Designing a minibinder against sarcosine oxidase

The binder covers a surface of sarcosine oxidase from Pseudomonadota where a helix, strands and loops meet in a hydrophobic patch edged with acidic side chains. All structures and outcomes here are computed predictions, and none has been tested by experiment.

Target sequence: MTETMFNVSPLGGQVYDGAISIADYTTRHRSGLRGAQARSLLIEAGWSVPAHPNEILQTEDRGFVMALSQREFWLLEPTRDALSISISTTAVDKDVYPLFCQSSHCWLVVTGELKSSMMAKLCGVDLSDNAFATGTVAQTQMALINCIIARHEMAGHDVFSLFVDHSLAEYALEVLLDARDEFV

Starting binder, 69 residues: MINEFYSSPGRREYLREILSDLRRRMKELLQAAIYFEAKGNYEKSNKYFAKLRETMAQYRYFYDLLKAQ

Predicted complex (target, then binder):
């Protein structure tokens, strides 16, 4: 009931086009699993799962599996009409717990050749092409708030997917837009 | 013995994790509030101070639960 009834973004789903584009993907579908048996459950359900923490893999159906630890996985499904899997149904009698990352975090997608240079103003981690390979994730701080940053390909574009606490969405967007303005 | 899986130490650890997360969130919400205040956006600054006050109330609630353990 609650997961599908009111899927709204505090950022309104806006797209800020430019040399660096920032798009609000917060309402796009995602789910997650945590637990000692989370990896095995996903493999049994037919998902390709990253071998190591801080990796992200594209699936055959244009979704992604992101590994945040040995026990925590997010399923990102930006083109689906509904969640791929009912976590509560598949977690019965297993040491696996659903994560409600669609309601807990905002999702911003950043594109553009200068995106790494923009992010360098906000993050202490080196997000350059040489240090931050496609298919990898950084869990760090951006502008003094926790941020999950995934580098991957979406629809043929090299992107950063940024995930921040839902309550900090407006702050995160404004600091990104402010940093972007310096690359005019 | 049967209840060791659901013992007080496990519940206390869970509550401490919640409190640690709430403390982090309070710091982040304060940062956001100060950012917007410095930009002169008092509407958003006040919105973030309100979120901070809500989080402080949540912290107090779980803190009291931990102390009752």
């Amino acid at each position: 009931m609650t997961e599908t009834m009111f899927n709204v973004s505090p950022l309104g789903g806006q797209v800020y086009d430019g040399a660096i584009s920032i798009a609000d993907y917060t309402t796009r579908h995602r789910s997650g699993l945590r637990g000692a048996q989370a990896r095995s459950l996903l493999i049994e359900a037919g998902w390709s799962v990253p071998a190591h923490p801080n990796e992200i893999l594209q699936t055959e159906d244009r979704g992604f599996v992101m590994a945040l630890s040995q026990r925590e996985f997010w399923l990102l499904e930006p083109t689906r009409d509904a969640l791929s899997i009912s976590i509560s149904t598949t977690a019965v009698d297993k040491d696996v717990y659903p994560l409600f990352c669609q309601s807990s975090h905002c999702w911003l997608v950043v594109t553009g050749e200068l995106k790494s240079s923009m992010m360098a103003k906000l993050c202490g981690v080196d997000l350059s092409d040489n240090a931050f390979a496609t298919g990898t994730v950084a869990q760090t701080q951006m502008a003094l708030i926790n941020c999950i940053i995934a580098r991957h390909e979406m629809a043929g574009h090299d992107v950063f997917s940024l995930f921040v606490d839902h309550s900090l969405a407006e702050y995160a967007l404004e600091v990104l837009l402010d940093a972007r303005d310096e690359f005019v | 013995m049967i209840n060791e899986f659901y013992s007080s130490p496990g519940r206390r650890e869970y509550l401490r994790e919640i409190l640690s997360d709430l403390r982090r969130r309070m710091k982040e919400l304060l940062q956001a509030a100060i950012y917007f205040e410095a930009k002169g956006n008092y509407e958003k600054s006040n919105k973030y101070f309100a979120k901070l006050r809500e989080t402080m109330a949540q912290y107090r609630y779980f803190y009291d639960l931990l102390k009752a353990q």

The target's Leu144, Ile145, Leu168 and Tyr171 form the patch, with Asp165, Glu170, Glu174 and Asp178 around it. The binder lays its first helix across this surface, supported by its second. Each design is compared with the parent sequence, meaning the best one so far.

1. Binder glutamate 28 changes to valine. Glu28, in the first helix, rests against the target's Ile145 and Leu168 and hydrogen-bonds to the backbone of Asn146. In the mutant, predicted target binding is greatly diminished. The binder cannot be placed reliably, perhaps because valine cannot make that hydrogen bond, and the mutation is dropped.

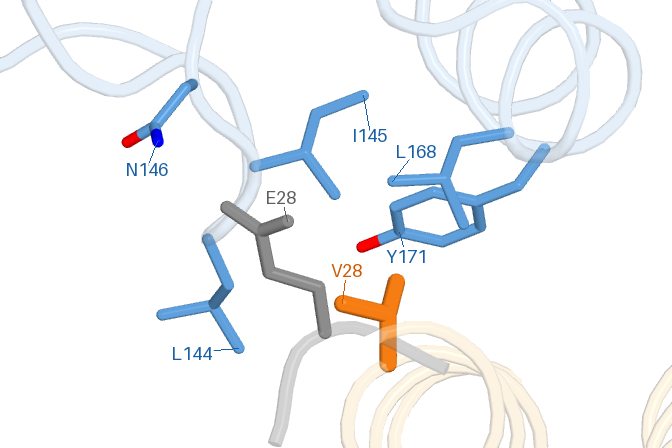
Glutamate 28 to valine, with the old side chain gray, the new one orange, and target residues including Ile145, Asn146 and Leu168 blue. Each close-up shows one of several predicted models, with close polar atoms joined by dashes; only those that persist from model to model count as bonds in the text.

2. This design changes glutamine 31 to threonine and alanine 38 to arginine, both in the first helix. Gln31 touches the target's Leu144 and Tyr171, while Ala38 has no steady partner. The pair likely leaves predicted complex formation about the same. Thr31 keeps both contacts and Arg38 finds none, so the parent sequence stands.

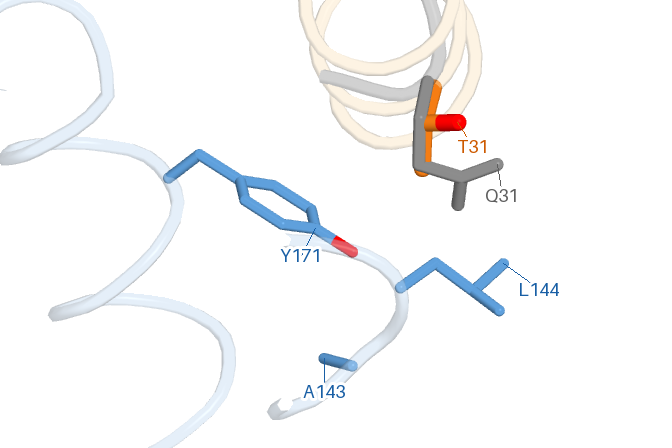
Glutamine 31 to threonine, beside target Ala143, Leu144 and Tyr171.

3. Arginine 24 changes to glutamine and glutamate 28 to aspartate. Arg24 lies against the target's Asn146, and Glu28 meets Ile145, Leu168 and the Asn146 backbone. This first-helix pair is predicted to strengthen binding, and both mutations are carried forward. The new residues keep those contacts. Elsewhere, binder Glu17 gains a salt bridge to target Arg34, and binder Gln31 reaches Ile145. The shorter aspartate may seat the helix closer, though neither mutation is tested alone.

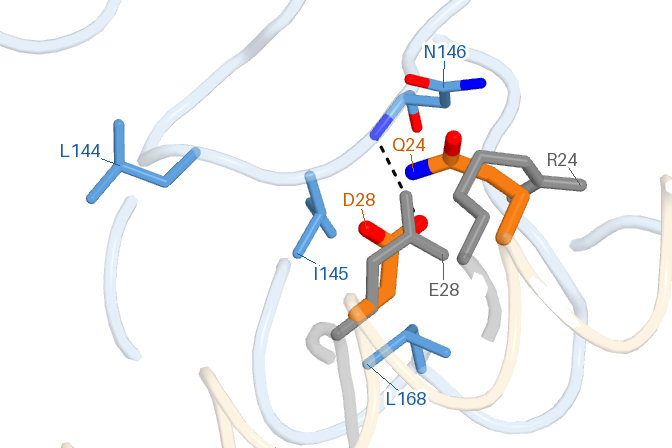
Arginine 24 to glutamine and glutamate 28 to aspartate, near target Ile145, Asn146 and Leu168.

4. Glutamate 13 changes to aspartate and glutamine 31 to valine. Glu13, early in the first helix, has no steady contact; Gln31 touches the target's Leu144 and Ile145 and hydrogen-bonds to Tyr171. In this mutant, modelled binding is preserved, and the parent sequence stays. Asp13 remains unpaired, while Val31 sits against the same residues as glutamine, suggesting that nonpolar contact suffices there.

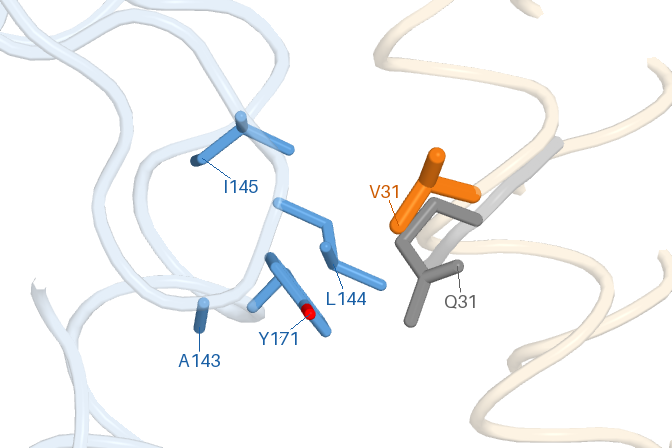
Glutamine 31 to valine, beside target Leu144, Ile145 and Tyr171.

5. Aspartate 21, a first-helix residue with no lasting target contact, changes to glutamine. The mutation is expected to leave complex formation essentially unaffected and is not kept. Gln21 also finds no partner, which probably explains the indifference.

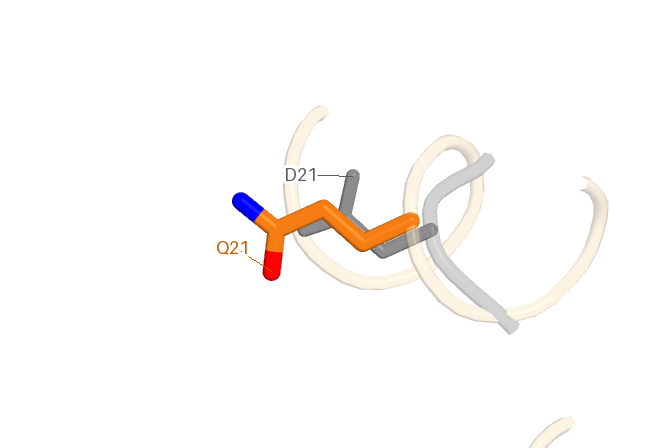
Aspartate 21 to glutamine, with no target residue near enough to draw.

6. Arginine 25 changes to methionine and phenylalanine 36 to isoleucine. Arg25 forms a salt bridge with the target's Asp165, and Phe36 leans on Tyr171 and Glu174. These first-helix mutations sharply weaken predicted binding and are discarded. No dependable arrangement of the complex emerges. Losing the charge, the aromatic ring or both could be responsible.

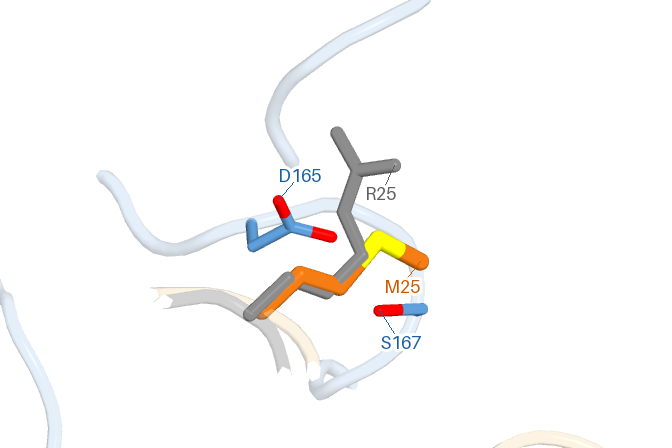
Arginine 25 to methionine, overlaid on the earlier design's pose, near target Asp165 and Ser167.

7. Phenylalanine 5 changes to leucine and glutamine 31 to arginine. Phe5, in the binder's opening loop, has no steady partner; Gln31 meets the target's Leu144, Ile145 and Tyr171. The mutant's computed binding is greatly diminished, so the parent sequence remains. Leu5 makes no steady contact, and Arg31 keeps Leu144 and Ile145 but loses Tyr171. A long, charged side chain may suit this patch poorly, although the loop mutation could also contribute.

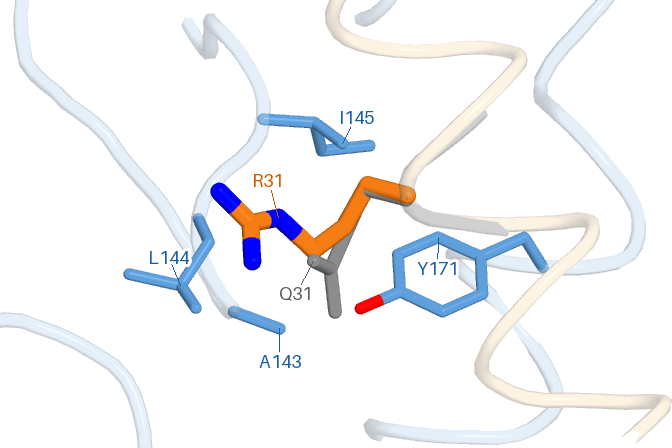
Glutamine 31 to arginine, beside target Leu144, Ile145 and Tyr171.

8. Glutamate 17, salt-bridged to the target's Arg34, changes to histidine. This likely leaves modelled complex formation about as it is, and the design is not adopted. The binder shifts, with His17 against the target's Arg34, Tyr97 and Leu99, and binder Glu13 reaching Tyr97. The new packing may offset the lost salt bridge.

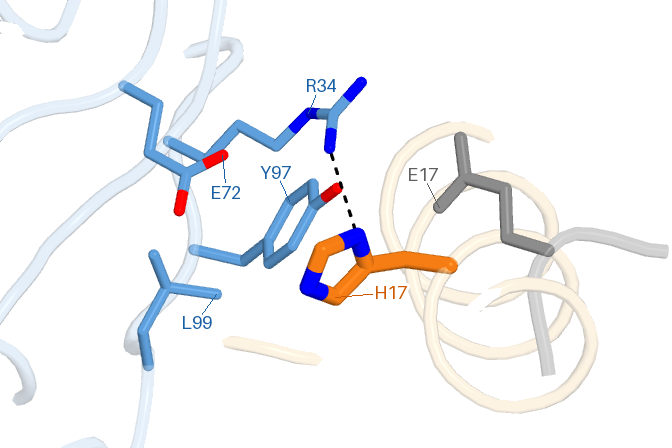
Glutamate 17 to histidine, among target Arg34, Glu72, Tyr97 and Leu99.

9. Tyrosine 48 changes to alanine. Tyr48 touches the target's Leu168 and hydrogen-bonds to the backbone of Tyr171. This second-helix mutation is predicted to weaken binding and is dropped. Ala48 reaches neither residue, and a new contact between binder Lys51 and target Ser167 apparently cannot replace the large side chain.

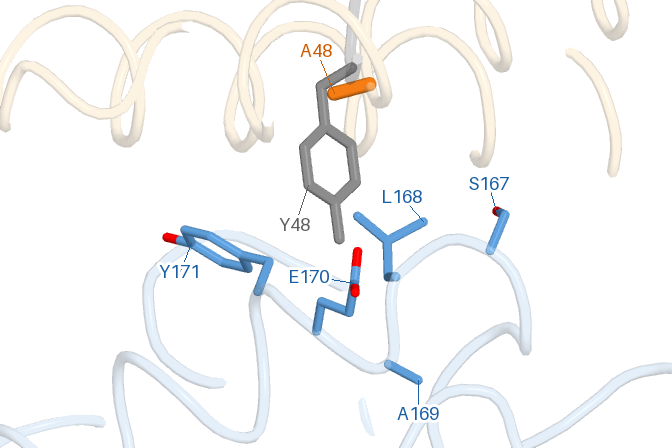
Tyrosine 48 to alanine, facing target Ser167, Leu168 and Tyr171.

10. This design combines glutamate 13 to aspartate with glutamate 17 to histidine. In the parent sequence, Glu13 is unpaired and Glu17 bridges to the target's Arg34. In the double mutant, predicted binding is enhanced, and both mutations are kept. Asp13 forms a salt bridge with target Arg71 and a hydrogen bond with Tyr97, while His17 rests on Arg34. Since designs 4 and 8 show no gain, the mutations seem to depend on each other.

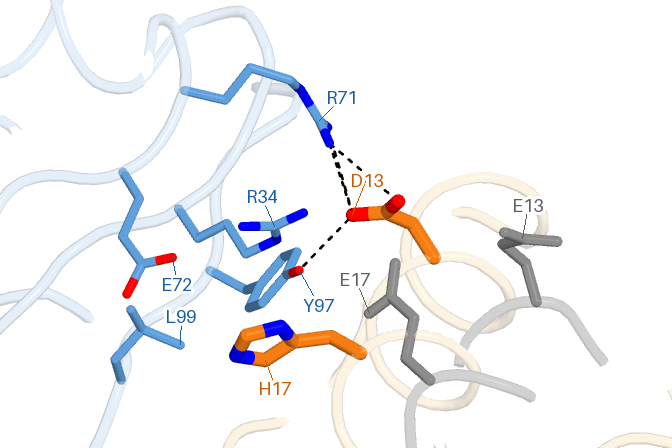
Glutamate 13 to aspartate and glutamate 17 to histidine, near target Arg34, Arg71 and Tyr97.

11. Tyrosine 35, which lies against the target's Tyr171 and Val175, changes to histidine. This first-helix mutation leaves computed binding much as it is and is not retained. His35 keeps only Tyr171, suggesting that the Val175 contact is dispensable.

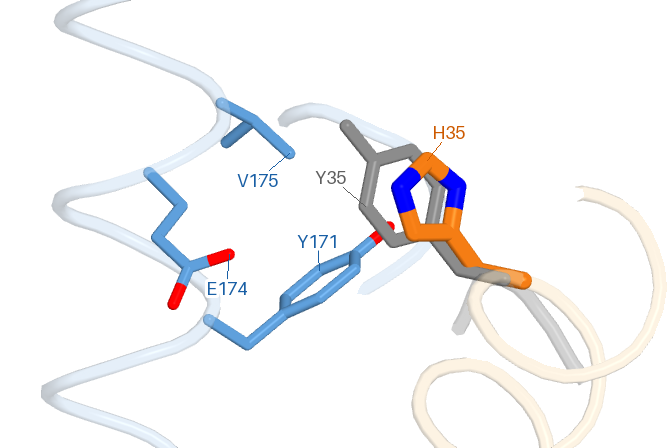
Tyrosine 35 to histidine, beside target Tyr171, Glu174 and Val175.

12. Histidine 17, resting on the target's Arg34, changes to phenylalanine. The mutation is predicted to favor complex formation and joins the parent sequence. Phe17 covers both Arg34 and Leu99, and its larger, nonpolar ring plausibly fits them better. The gain comes even though binder Asp21 now lies near the target's Asp165, another negative charge.

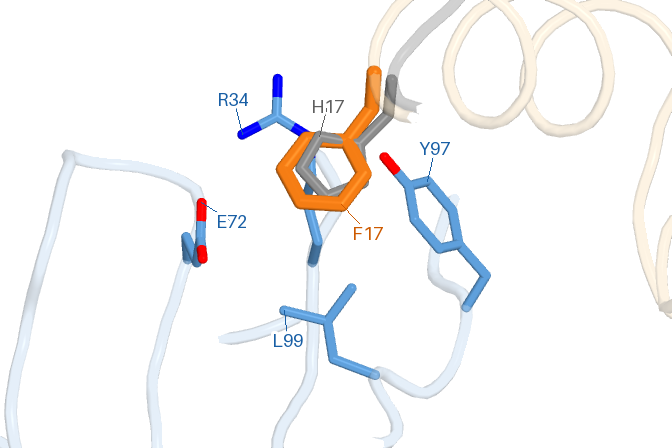
Histidine 17 to phenylalanine, among target Arg34, Tyr97 and Leu99.

13. Isoleucine 2 changes to leucine and leucine 29 to glutamine. Ile2, in the opening loop, has no steady contact; Leu29 touches the target's Leu168. The mutant's expected binding is preserved, and the parent sequence stays. Leu2 remains free, and Gln29 hydrogen-bonds to target Ser167, whose backbone now bonds to binder Tyr48 instead of Lys51. These exchanges appear to balance.

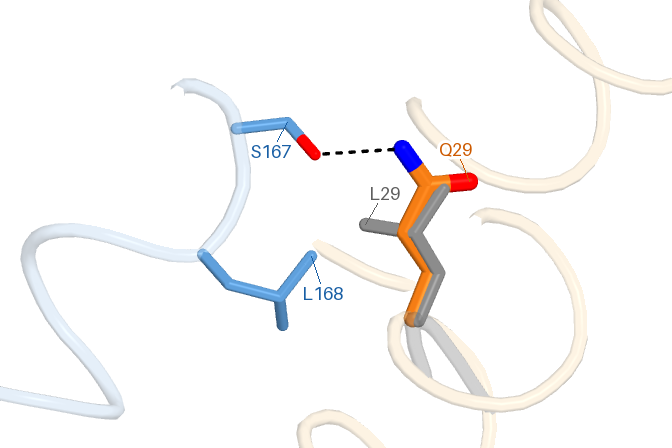
Leucine 29 to glutamine, beside target Ser167 and Leu168.

14. Tyrosine 6 changes to tryptophan and glycine 10 to lysine. Tyr6, in the loop, lies on the target's Tyr97 and Pro98; Gly10, early in the first helix, only grazes Asp95 and Tyr97. The pair likely favors complex formation in the prediction and is carried forward. Trp6 keeps the same partners. Lys10 hydrogen-bonds to the target backbone at Ala91, Lys94 and Val96 and lies along Tyr97, against which binder Asp13 no longer packs. An amine suits a loop's exposed carbonyls, but the larger tryptophan may share the credit.

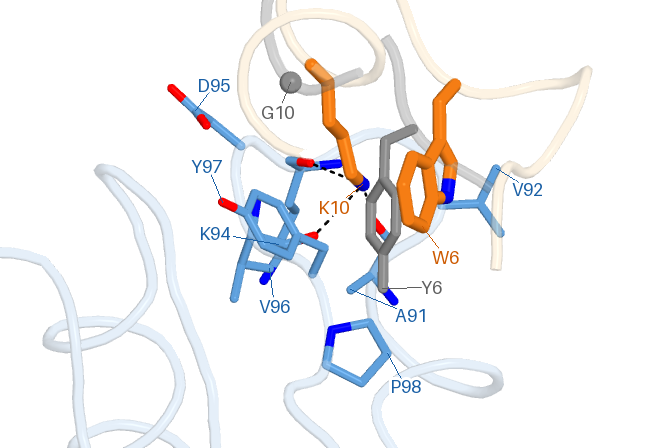
Tyrosine 6 to tryptophan and glycine 10 to lysine, near target Ala91, Lys94, Val96, Tyr97 and Pro98.

15. Aspartate 21 changes to glutamine and tyrosine 48 to phenylalanine. Asp21 sits near the target's Asp165, and Tyr48 hydrogen-bonds to the Tyr171 backbone. These mutations, one in each helix, leave predicted binding about the same and are not kept. Gln21 just brushes target His105, and Phe48 packs against Leu168 and Tyr171. Together with design 9, this suggests that the ring matters more than its hydroxyl, though relief of charge repulsion could mask a cost.

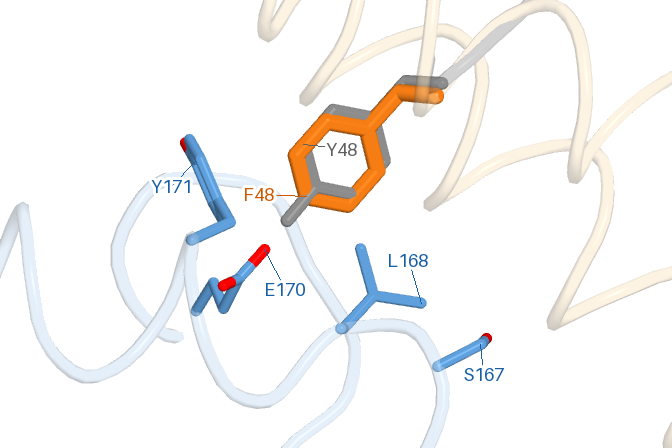
Tyrosine 48 to phenylalanine, facing target Leu168, Glu170 and Tyr171.

Design 14 is the best overall and is predicted to bind far better than the start. It carries Trp6, Lys10, Asp13, Phe17, Gln24 and Asp28.

Final sequence: MINEFWSSPKRRDYLRFILSDLRQRMKDLLQAAIYFEAKGNYEKSNKYFAKLRETMAQYRYFYDLLKAQ

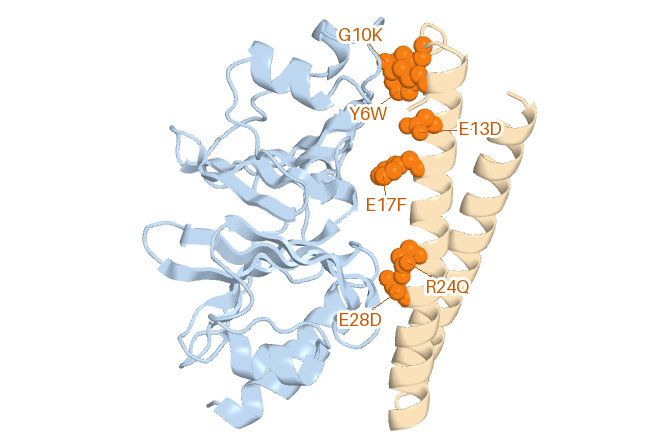
The final complex, with the target pale blue, the binder pale orange and side chains that differ from the start as orange spheres.

The predictions favor a binder that engages two neighboring areas. Toward the target's Tyr97, Arg34 and Arg71, they favor an aromatic residue at binder position 6, a lysine at 10 that reaches the loop backbone, a short acid at 13 and a nonpolar ring at 17. Of these gains, only that of Phe17 is isolated by a single mutation.

Over the hydrophobic patch, they favor a hydrogen-bonding acid at binder position 28, best as aspartate alongside Gln24, with a modest uncharged residue at 31 and an aromatic ring at 48. Binder Arg25 and lysines 44, 47 and 51 pair with the acidic rim, although the lysines are never varied. Positions 21, 29 and 35 tolerate the replacements tried. The predictions argue against valine at 28 and alanine at 48 and, on the evidence of paired mutations only, against arginine at 31 or giving up Arg25 and Phe36 together.